The target is an AsnC family transcriptional regulator from Bacteroidota.

Target sequence: MKLDTIDAKILTFLQQDSKITYKQLSDKLNLSSTAIHERIKKLEKNKVIDKYVALVDRKKINKELLVLSHIKLAQHSQESIKQFEKDILEQKEILSCYHVSCDYDYIIKMAFENMDDYRDFMINRLTKIQSIGSTQSTFVISELKETLEYYI

Starting minibinder sequence: SGLAEAMRPAAEELERVMRGSPHYREVRRLARQALEAARQGDYERVDQLLKRIGKIIDNPAPEEKERVRRALYALGRMIDALFREIFRQQ

In silico complex, binder last:
Amino acid sequence: MKLDTIDAKILTFLQQDSKITYKQLSDKLNLSSTAIHERIKKLEKNKVIDKYVALVDRKKINKELLVLSHIKLAQHSQESIKQFEKDILEQKEILSCYHVSCDYDYIIKMAFENMDDYRDFMINRLTKIQSIGSTQSTFVISELKETLEYYI
Amino acid sequence: SGLAEAMRPAAEELERVMRGSPHYREVRRLARQALEAARQGDYERVDQLLKRIGKIIDNPAPEEKERVRRALYALGRMIDALFREIFRQQ
């Protein structure tokens, strides 16, 4: 499905503020509220708009420690890959898991309240994932830019 | 070689960052004990000592917030080194 210019602008506004009203979009785009409604419903039906979620400030819920860990599997069989992916998906502390094309196999992003929670998770839970061969963690000092908005 | 050498740069950073803190002498002592336990291969002792350092750092006086942040990252690097060594033993 190709996006037209109007749909691209609608998506841009929605990515910045999903509570923007059809009237506000109508004024910004010089389209009727009915035309805006029909376009948004089409974008939702086609899963171009996948879902609506609230974006939470992790520091205000005491998830101040952000960690990126590089993981290398002990073996690269299909079974080891499937077992790792199953085990990793069960871990609530993991926000993202990327299968990557480098010396490591995966990069995971995790958030913790404090260093003791990180220590406990890594030493007592991650070590029990047998498919993992080695890890290396990097602690995020600051987030210079963190956005879910795609430029369209 | 080994865990102690992997931990040493972070332990030195922790000591440097904690200069001027009322907890400096205690953290320095614990960090040096952790390095010695690492030389002896006593990984459980290293874990216990890093946990004790964490308890000291995680309960900061309000004016020490920046020092605590830097100290926590140094501690995290030591915990990561211990975790990597535990995986090597598997």
């Amino acid at each position: 499905m190709k996006l037209d210019t109007i749909d691209a602008k609608i998506l841009t506004f929605l990515q910045q503020d999903s509570k923007i009203t059809y009237k506000q979009l109508s004024d910004k785009l010089n389209l009727s509220s009915t035309a805006i409604h029909e376009r948004i419903k089409k974008l939702e039906k086609n899963k171009v708009i996948d879902k609506y979620v609230a974006l939470v400030d992790r520091k205000k819920i005491n998830k101040e420690l952000l960690v990126l860990s590089h993981i290398k599997l002990a073996q690269h069989s299909q079974e080891s890959i499937k077992q790792f992916e199953k085990d990793i998906l069960e871990q609530k502390e993991i926000l993202s898991c990327y299968h990557v094309s480098c010396d490591y196999d995966y990069i995971i992003k995790m958030a913790f309240e404090n260093m003791d929670d990180y220590r406990d998770f890594m030493i007592n839970r991650l070590t029990k994932i047998q498919s993992i061969g080695s890890t290396q963690s990097t602690f995020v000092i600051s987030e210079l830019k963190e956005t879910l908005e795609y430029y369209i | 070689s080994g865990l102690a050498e992997a931990m040493r740069p972070a332990a030195e950073e922790l000591e440097r960052v904690m200069r001027g803190s009322p907890h400096y002498r205690e953290v320095r002592r614990l960090a040096r004990q952790a390095l010695e336990a690492a030389r002896q291969g006593d990984y459980e002792r290293v874990d216990q000592l890093l946990k004790r350092i964490g308890k000291i750092i995680d309960n900061p006086a309000p004016e020490e917030k920046e020092r605590v942040r830097r100290a926590l990252y140094a501690l995290g690097r030591m915990i990561d080194a211990l975790f990597r060594e535990i995986f090597r033993q598997q």

Every structure and effect described here is a computer prediction, and none has been measured.

The first design carries R69K in the binder's fourth helix and Q90H at its tail, and computed binding stays about the same. Arg69 only grazes the target's Ile141, while Gln90 hydrogen-bonds to the backbone of target Thr127. Neither replacement keeps a steady contact, which suggests that these interactions contribute little here. The starting sequence remains the working design.

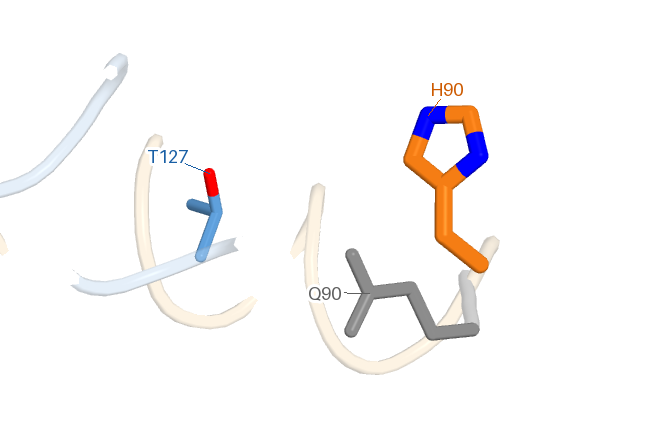
Q90H beside target Thr127, with the old side chain in gray, the new one in orange and the target in blue. Throughout, dashed lines are the polar contacts of just the one model drawn; the description keeps to bonds found in a majority of the models.

Pairing K51E in helix 3 with G76M in helix 4 also leaves predicted binding essentially level. Glu51 turns a like-charge encounter with target Arg119 into a salt bridge, but sits near the target's negative Asp116. Met76 reaches much further than glycine, resting against target Val67, Met115, Tyr118 and Ser137 through Phe139. Meanwhile, binder Phe83 loses touch with target Ile123, and Gln90 gives up its hydrogen bond. The gains and losses may cancel, and neither mutation is kept.

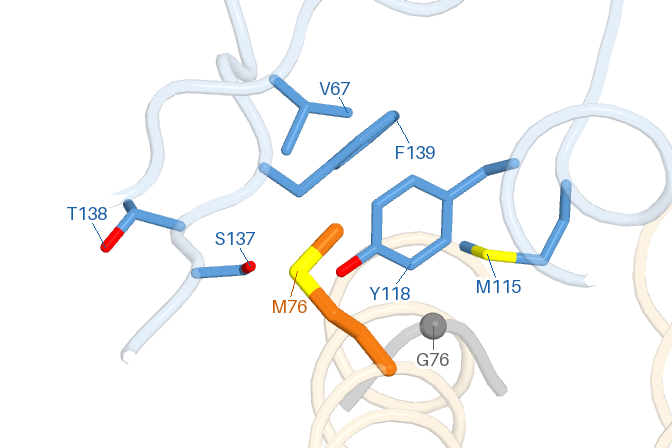
G76M among target Val67, Met115, Tyr118, Ser137, Thr138 and Phe139.

With D58I in helix 3 alongside Q90H, computed binding goes down. Asp58 originally just brushes target Asn114, and Gln90 bonds to the target backbone. The variant cannot be placed reliably, so its new contacts are unknown. Since Q90H was tolerated in another pairing, suspicion falls on the hydrophobic isoleucine, though it is not tested alone.

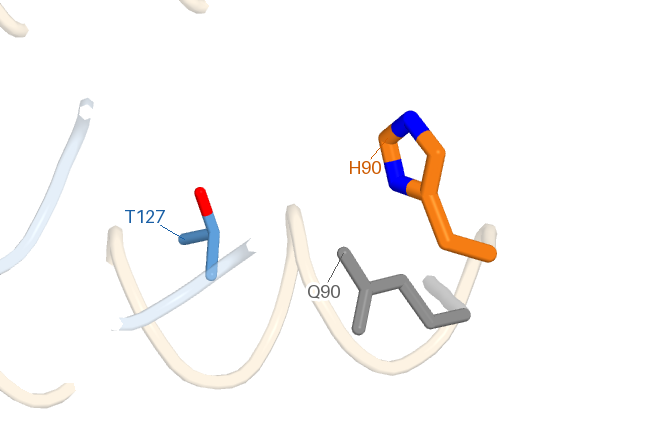
Q90H, from the design that also carries D58I, near target Thr127.

G76Y and R84Y, both in helix 4, are together predicted to destabilize the complex. In the working design, Gly76 lies close to target Met115, Tyr118 and Phe139, and Arg84 leans on target Thr135. A rigid aromatic ring may be hard to fit at either site, but there is no trustworthy model of the variant to show which.

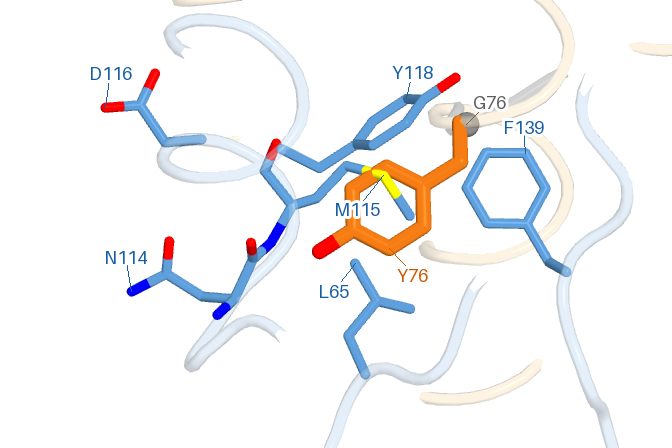
G76Y laid onto the earlier design's pose, near target residues including Met115, Tyr118 and Phe139.

The next design combines R69L and D80Y in helix 4, and predicted binding drops. Arg69 has little contact to lose, whereas Asp80 hydrogen-bonds to both the side chain and the backbone of target Ser137. Where the replacements sit is uncertain, but a bulky tyrosine probably cannot reproduce the bonds of a compact carboxylate.

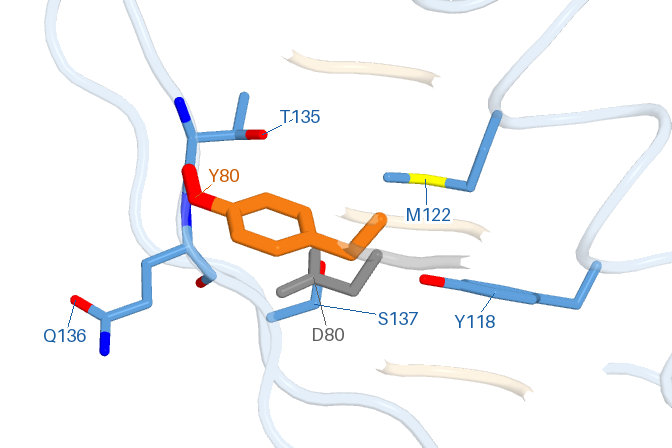
D80Y with target Tyr118, Met122, Thr135, Gln136 and Ser137.

D80A on its own lowers computed binding too. No dependable arrangement emerges for this complex, but the single mutation is informative. Alanine is too small to crowd the site and has no polar side chain to offer target Ser137, so the lost hydrogen bonds are the likely cause. The working design is still the starting sequence.

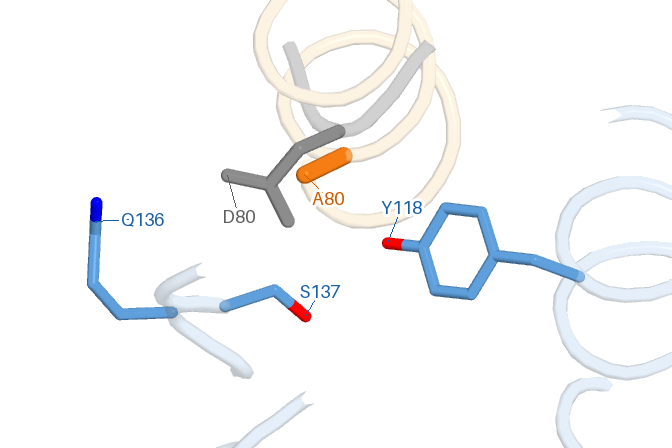
D80A next to target Tyr118, Gln136 and Ser137.

L72M, earlier in helix 4, is predicted to stabilize the complex. Leucine and methionine both sit against target Met115, so the contacts alone do not explain the gain. Methionine is unbranched and more flexible, which may let it fit the same hydrophobic neighbor more closely. Met72 enters the working design.

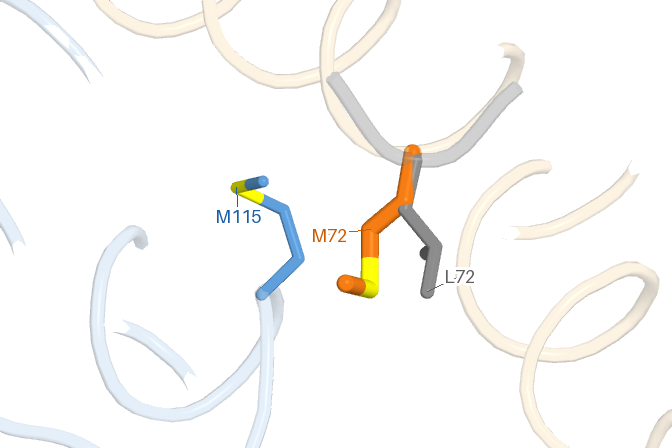
L72M against target Met115.

When F83W and I86M are added toward the end of helix 4, computed binding falls sharply. Phe83 occupies a largely hydrophobic patch formed by target Met122, Ile123, Leu126, Thr127 and Thr135, and Ile86 touches the same Ile123. Tryptophan may be too large for that space. However, the variant has no reliable placement, and the methionine could share the blame. Both are dropped.

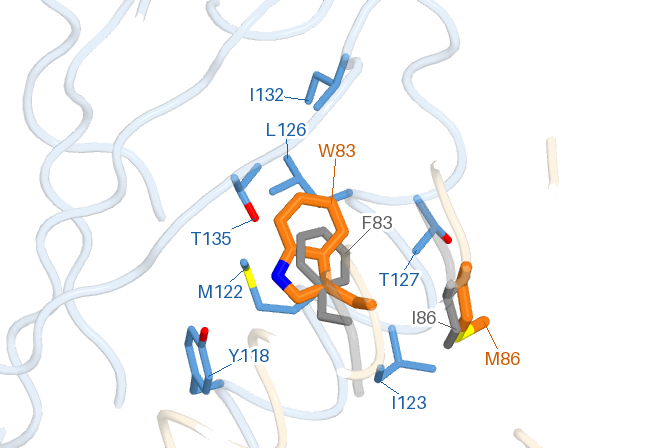
F83W and I86M with target residues including Met122, Ile123, Leu126, Thr127 and Thr135.

F83N and R84N put two asparagines in that same stretch, and computed binding goes up. Asn83 gives up most of the ring's packing, but stays against target Met122 and hydrogen-bonds to target Thr135. Where Arg84 simply rested on that threonine, Asn84 bonds to its backbone and touches target Ser134.

Nearby, binder Asp80 also gains a bond to Thr135 while losing its packing against target Ser137, and binder Ile79 and Ile86 pick up target Ile123 and Thr127, respectively. Short amides can both donate and accept hydrogen bonds, which plausibly suits this polar target strand. The mutations are carried forward together and share the credit.

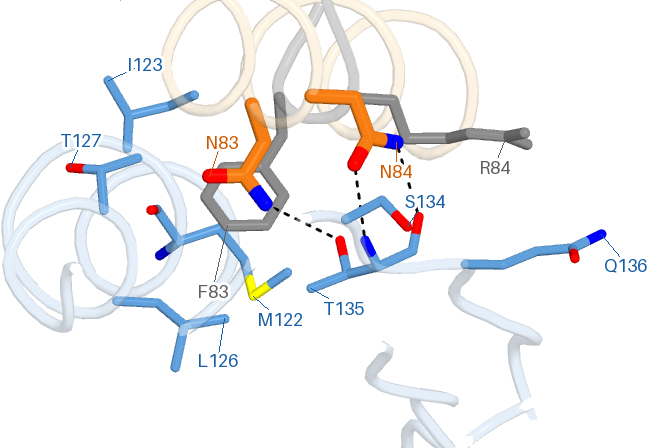
F83N and R84N with target residues including Met122, Ser134 and Thr135.

A design with L50Q in helix 3 and N84L in helix 4 is predicted to destabilize the complex severely. Its geometry is unresolved, but a leucine side chain cannot make Asn84's hydrogen bond to the backbone of target Thr135. Leu50 has no lasting contact with the target, so a polar glutamine there might instead disturb the binder's own fold. Neither is kept.

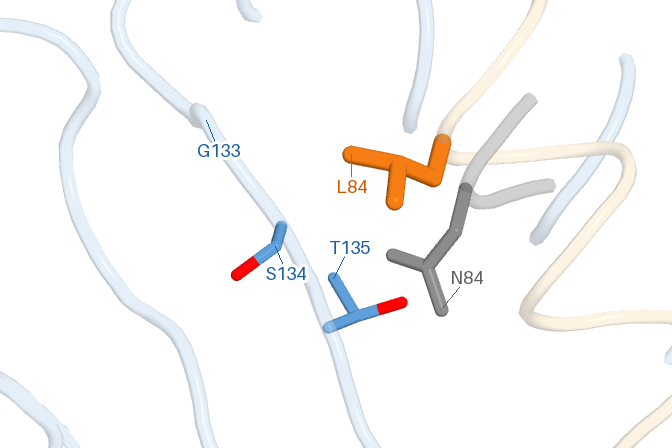
N84L beside target Gly133, Ser134 and Thr135.

Near the end of helix 4, the single mutation F87K sends computed binding far down. Phe87 lies across target Leu126, Thr127, Ile132, Gly133 and Thr135. Lysine still touches Thr127 and hydrogen-bonds to the target backbone at Thr127, Ile129 and Ile132. Elsewhere, binder Lys51 and Arg69 gain contacts, and Asp80 trades target Thr135 for Tyr118. The new interactions apparently cannot make up for an aromatic ring covering hydrophobic surface, and Phe87 stays.

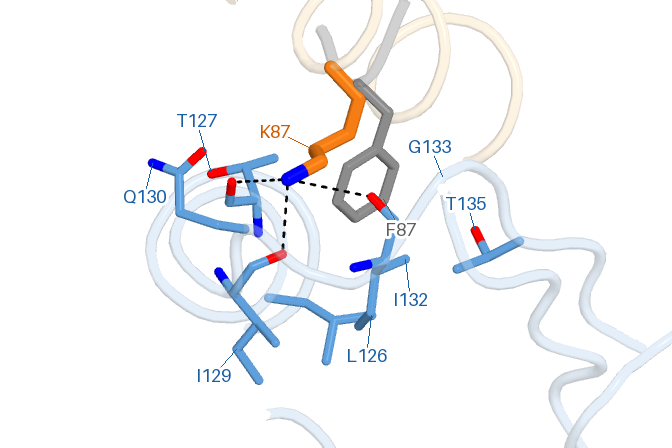
F87K among target residues including Leu126, Thr127, Ile129 and Ile132.

Changing helix 3 with D47M and D58E produces a large fall in predicted binding. Asp47 forms a salt bridge with target Arg119, which uncharged methionine cannot do, while Asp58 only skims target Asn114. Removing the arginine's polar partner is a plausible cause, although without a credible structure the longer glutamate cannot be cleared. The working design is unchanged.

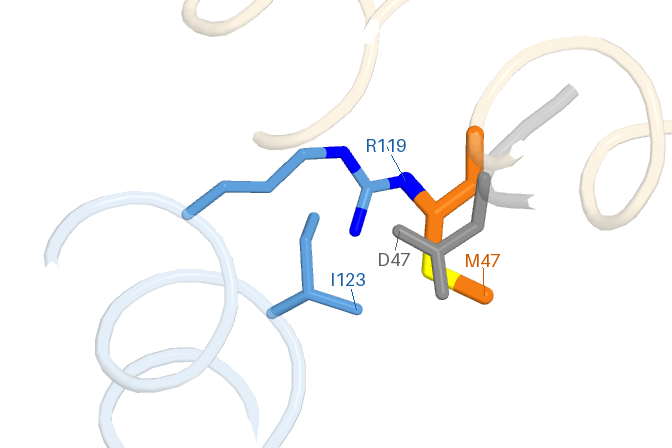
D47M near target Arg119 and Ile123.

F87G, back in helix 4, is expected to destabilize the complex greatly. Glycine leaves no side chain to cover target Leu126, Thr127 and Ile132, and it tends to loosen helices as well. The variant's position is uncertain, but together with the lysine result, this points to the phenylalanine ring as an anchor. It remains in the working design.

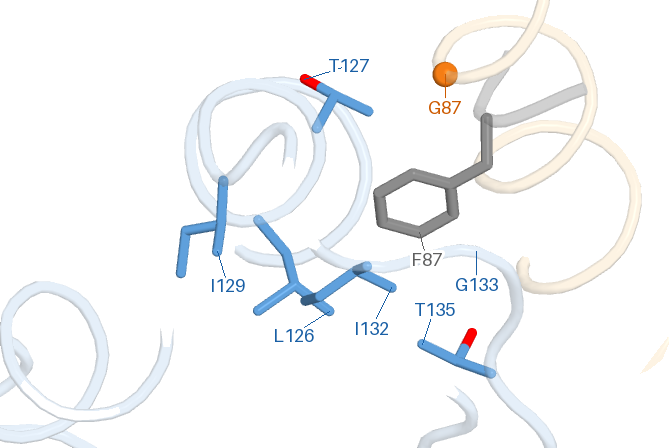
F87G with target residues including Leu126, Thr127, Ile132 and Gly133.

With D47N in helix 3 and Y73P in helix 4, computed binding rises substantially. Asn47 replaces the salt bridge to target Arg119 with a hydrogen bond, so the arginine keeps a polar partner. Tyr73 rested on target Phe139 and Ile141, whereas proline hardly reaches Phe139.

These local changes do not explain so large a gain. Elsewhere, though, binder Asp58 now settles against target Asn114 and Met115 and bonds to the latter's backbone, while Ile79 loses target Met115 and Asp80 loses its bond to target Thr135. Proline can bend a helix and may help reseat the binder, but neither mutation is tested alone. Both join the working design.

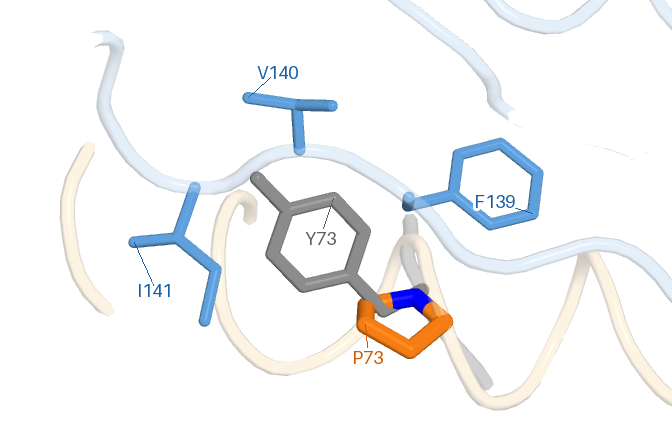
Y73P beside target Phe139, Val140 and Ile141.

K51S in helix 3 plus D80E in helix 4 makes no appreciable difference to computed binding. Ser51 removes a positive charge beside target Arg119 and hydrogen-bonds to target Asp116. Glu80 lacks aspartate's bond to target Tyr118, but keeps the one to the backbone of Ser137 and adds bonds to that serine's side chain and the backbone of target Gln136. Binder Asn47 and Lys55 gain contacts, while Arg69 loses a bond to the backbone of target Ile141. It looks like an even trade, and the pair is not adopted.

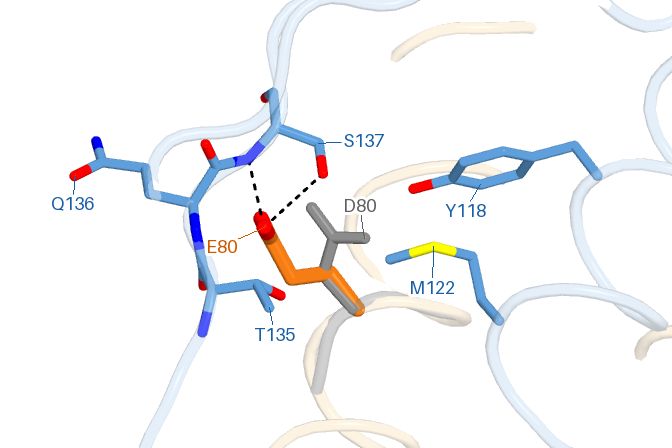
D80E with target Tyr118, Met122, Thr135, Gln136 and Ser137.

The best design overall carries D47N, L72M, Y73P, F83N and R84N. It is predicted to form a far more stable complex than the start, with a confidently modelled interface.

Its sequence: SGLAEAMRPAAEELERVMRGSPHYREVRRLARQALEAARQGDYERVNQLLKRIGKIIDNPAPEEKERVRRAMPALGRMIDALNNEIFRQQ

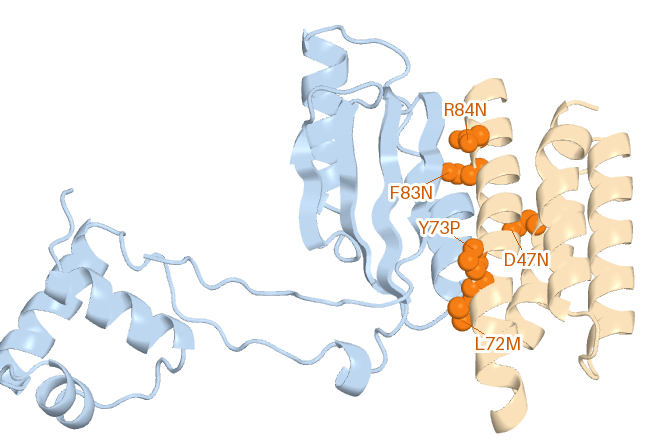
The whole final complex, with the target in pale blue, the binder in pale orange and side chains that differ from the start as orange spheres.

Against this target, the predictions favor a fourth helix that combines hydrophobic packing with hydrogen bonds to a target strand. On the hydrophobic side, binder Phe87 covers target Leu126, Thr127 and Ile132. Binder Met72 and Leu75 meet target Met115, and binder Ile79, Leu82 and Ile86 gather around target Ile123. Along the strand from target Ser134 to Ser137, the preferred partners are an acidic side chain at binder position 80 and the asparagine pair at 83 and 84.

In helix 3, the models favor a polar partner for target Arg119 at position 47, best seen as asparagine combined with Pro73, and aspartate at 58 against the target backbone at Met115 and Asp116. The clearest things to avoid are removing the ring at 87 and stripping the carboxylate from 80. Tryptophan at 83 and large aromatic or hydrophobic side chains at 84 also look unfavorable, though that evidence comes only from paired mutations.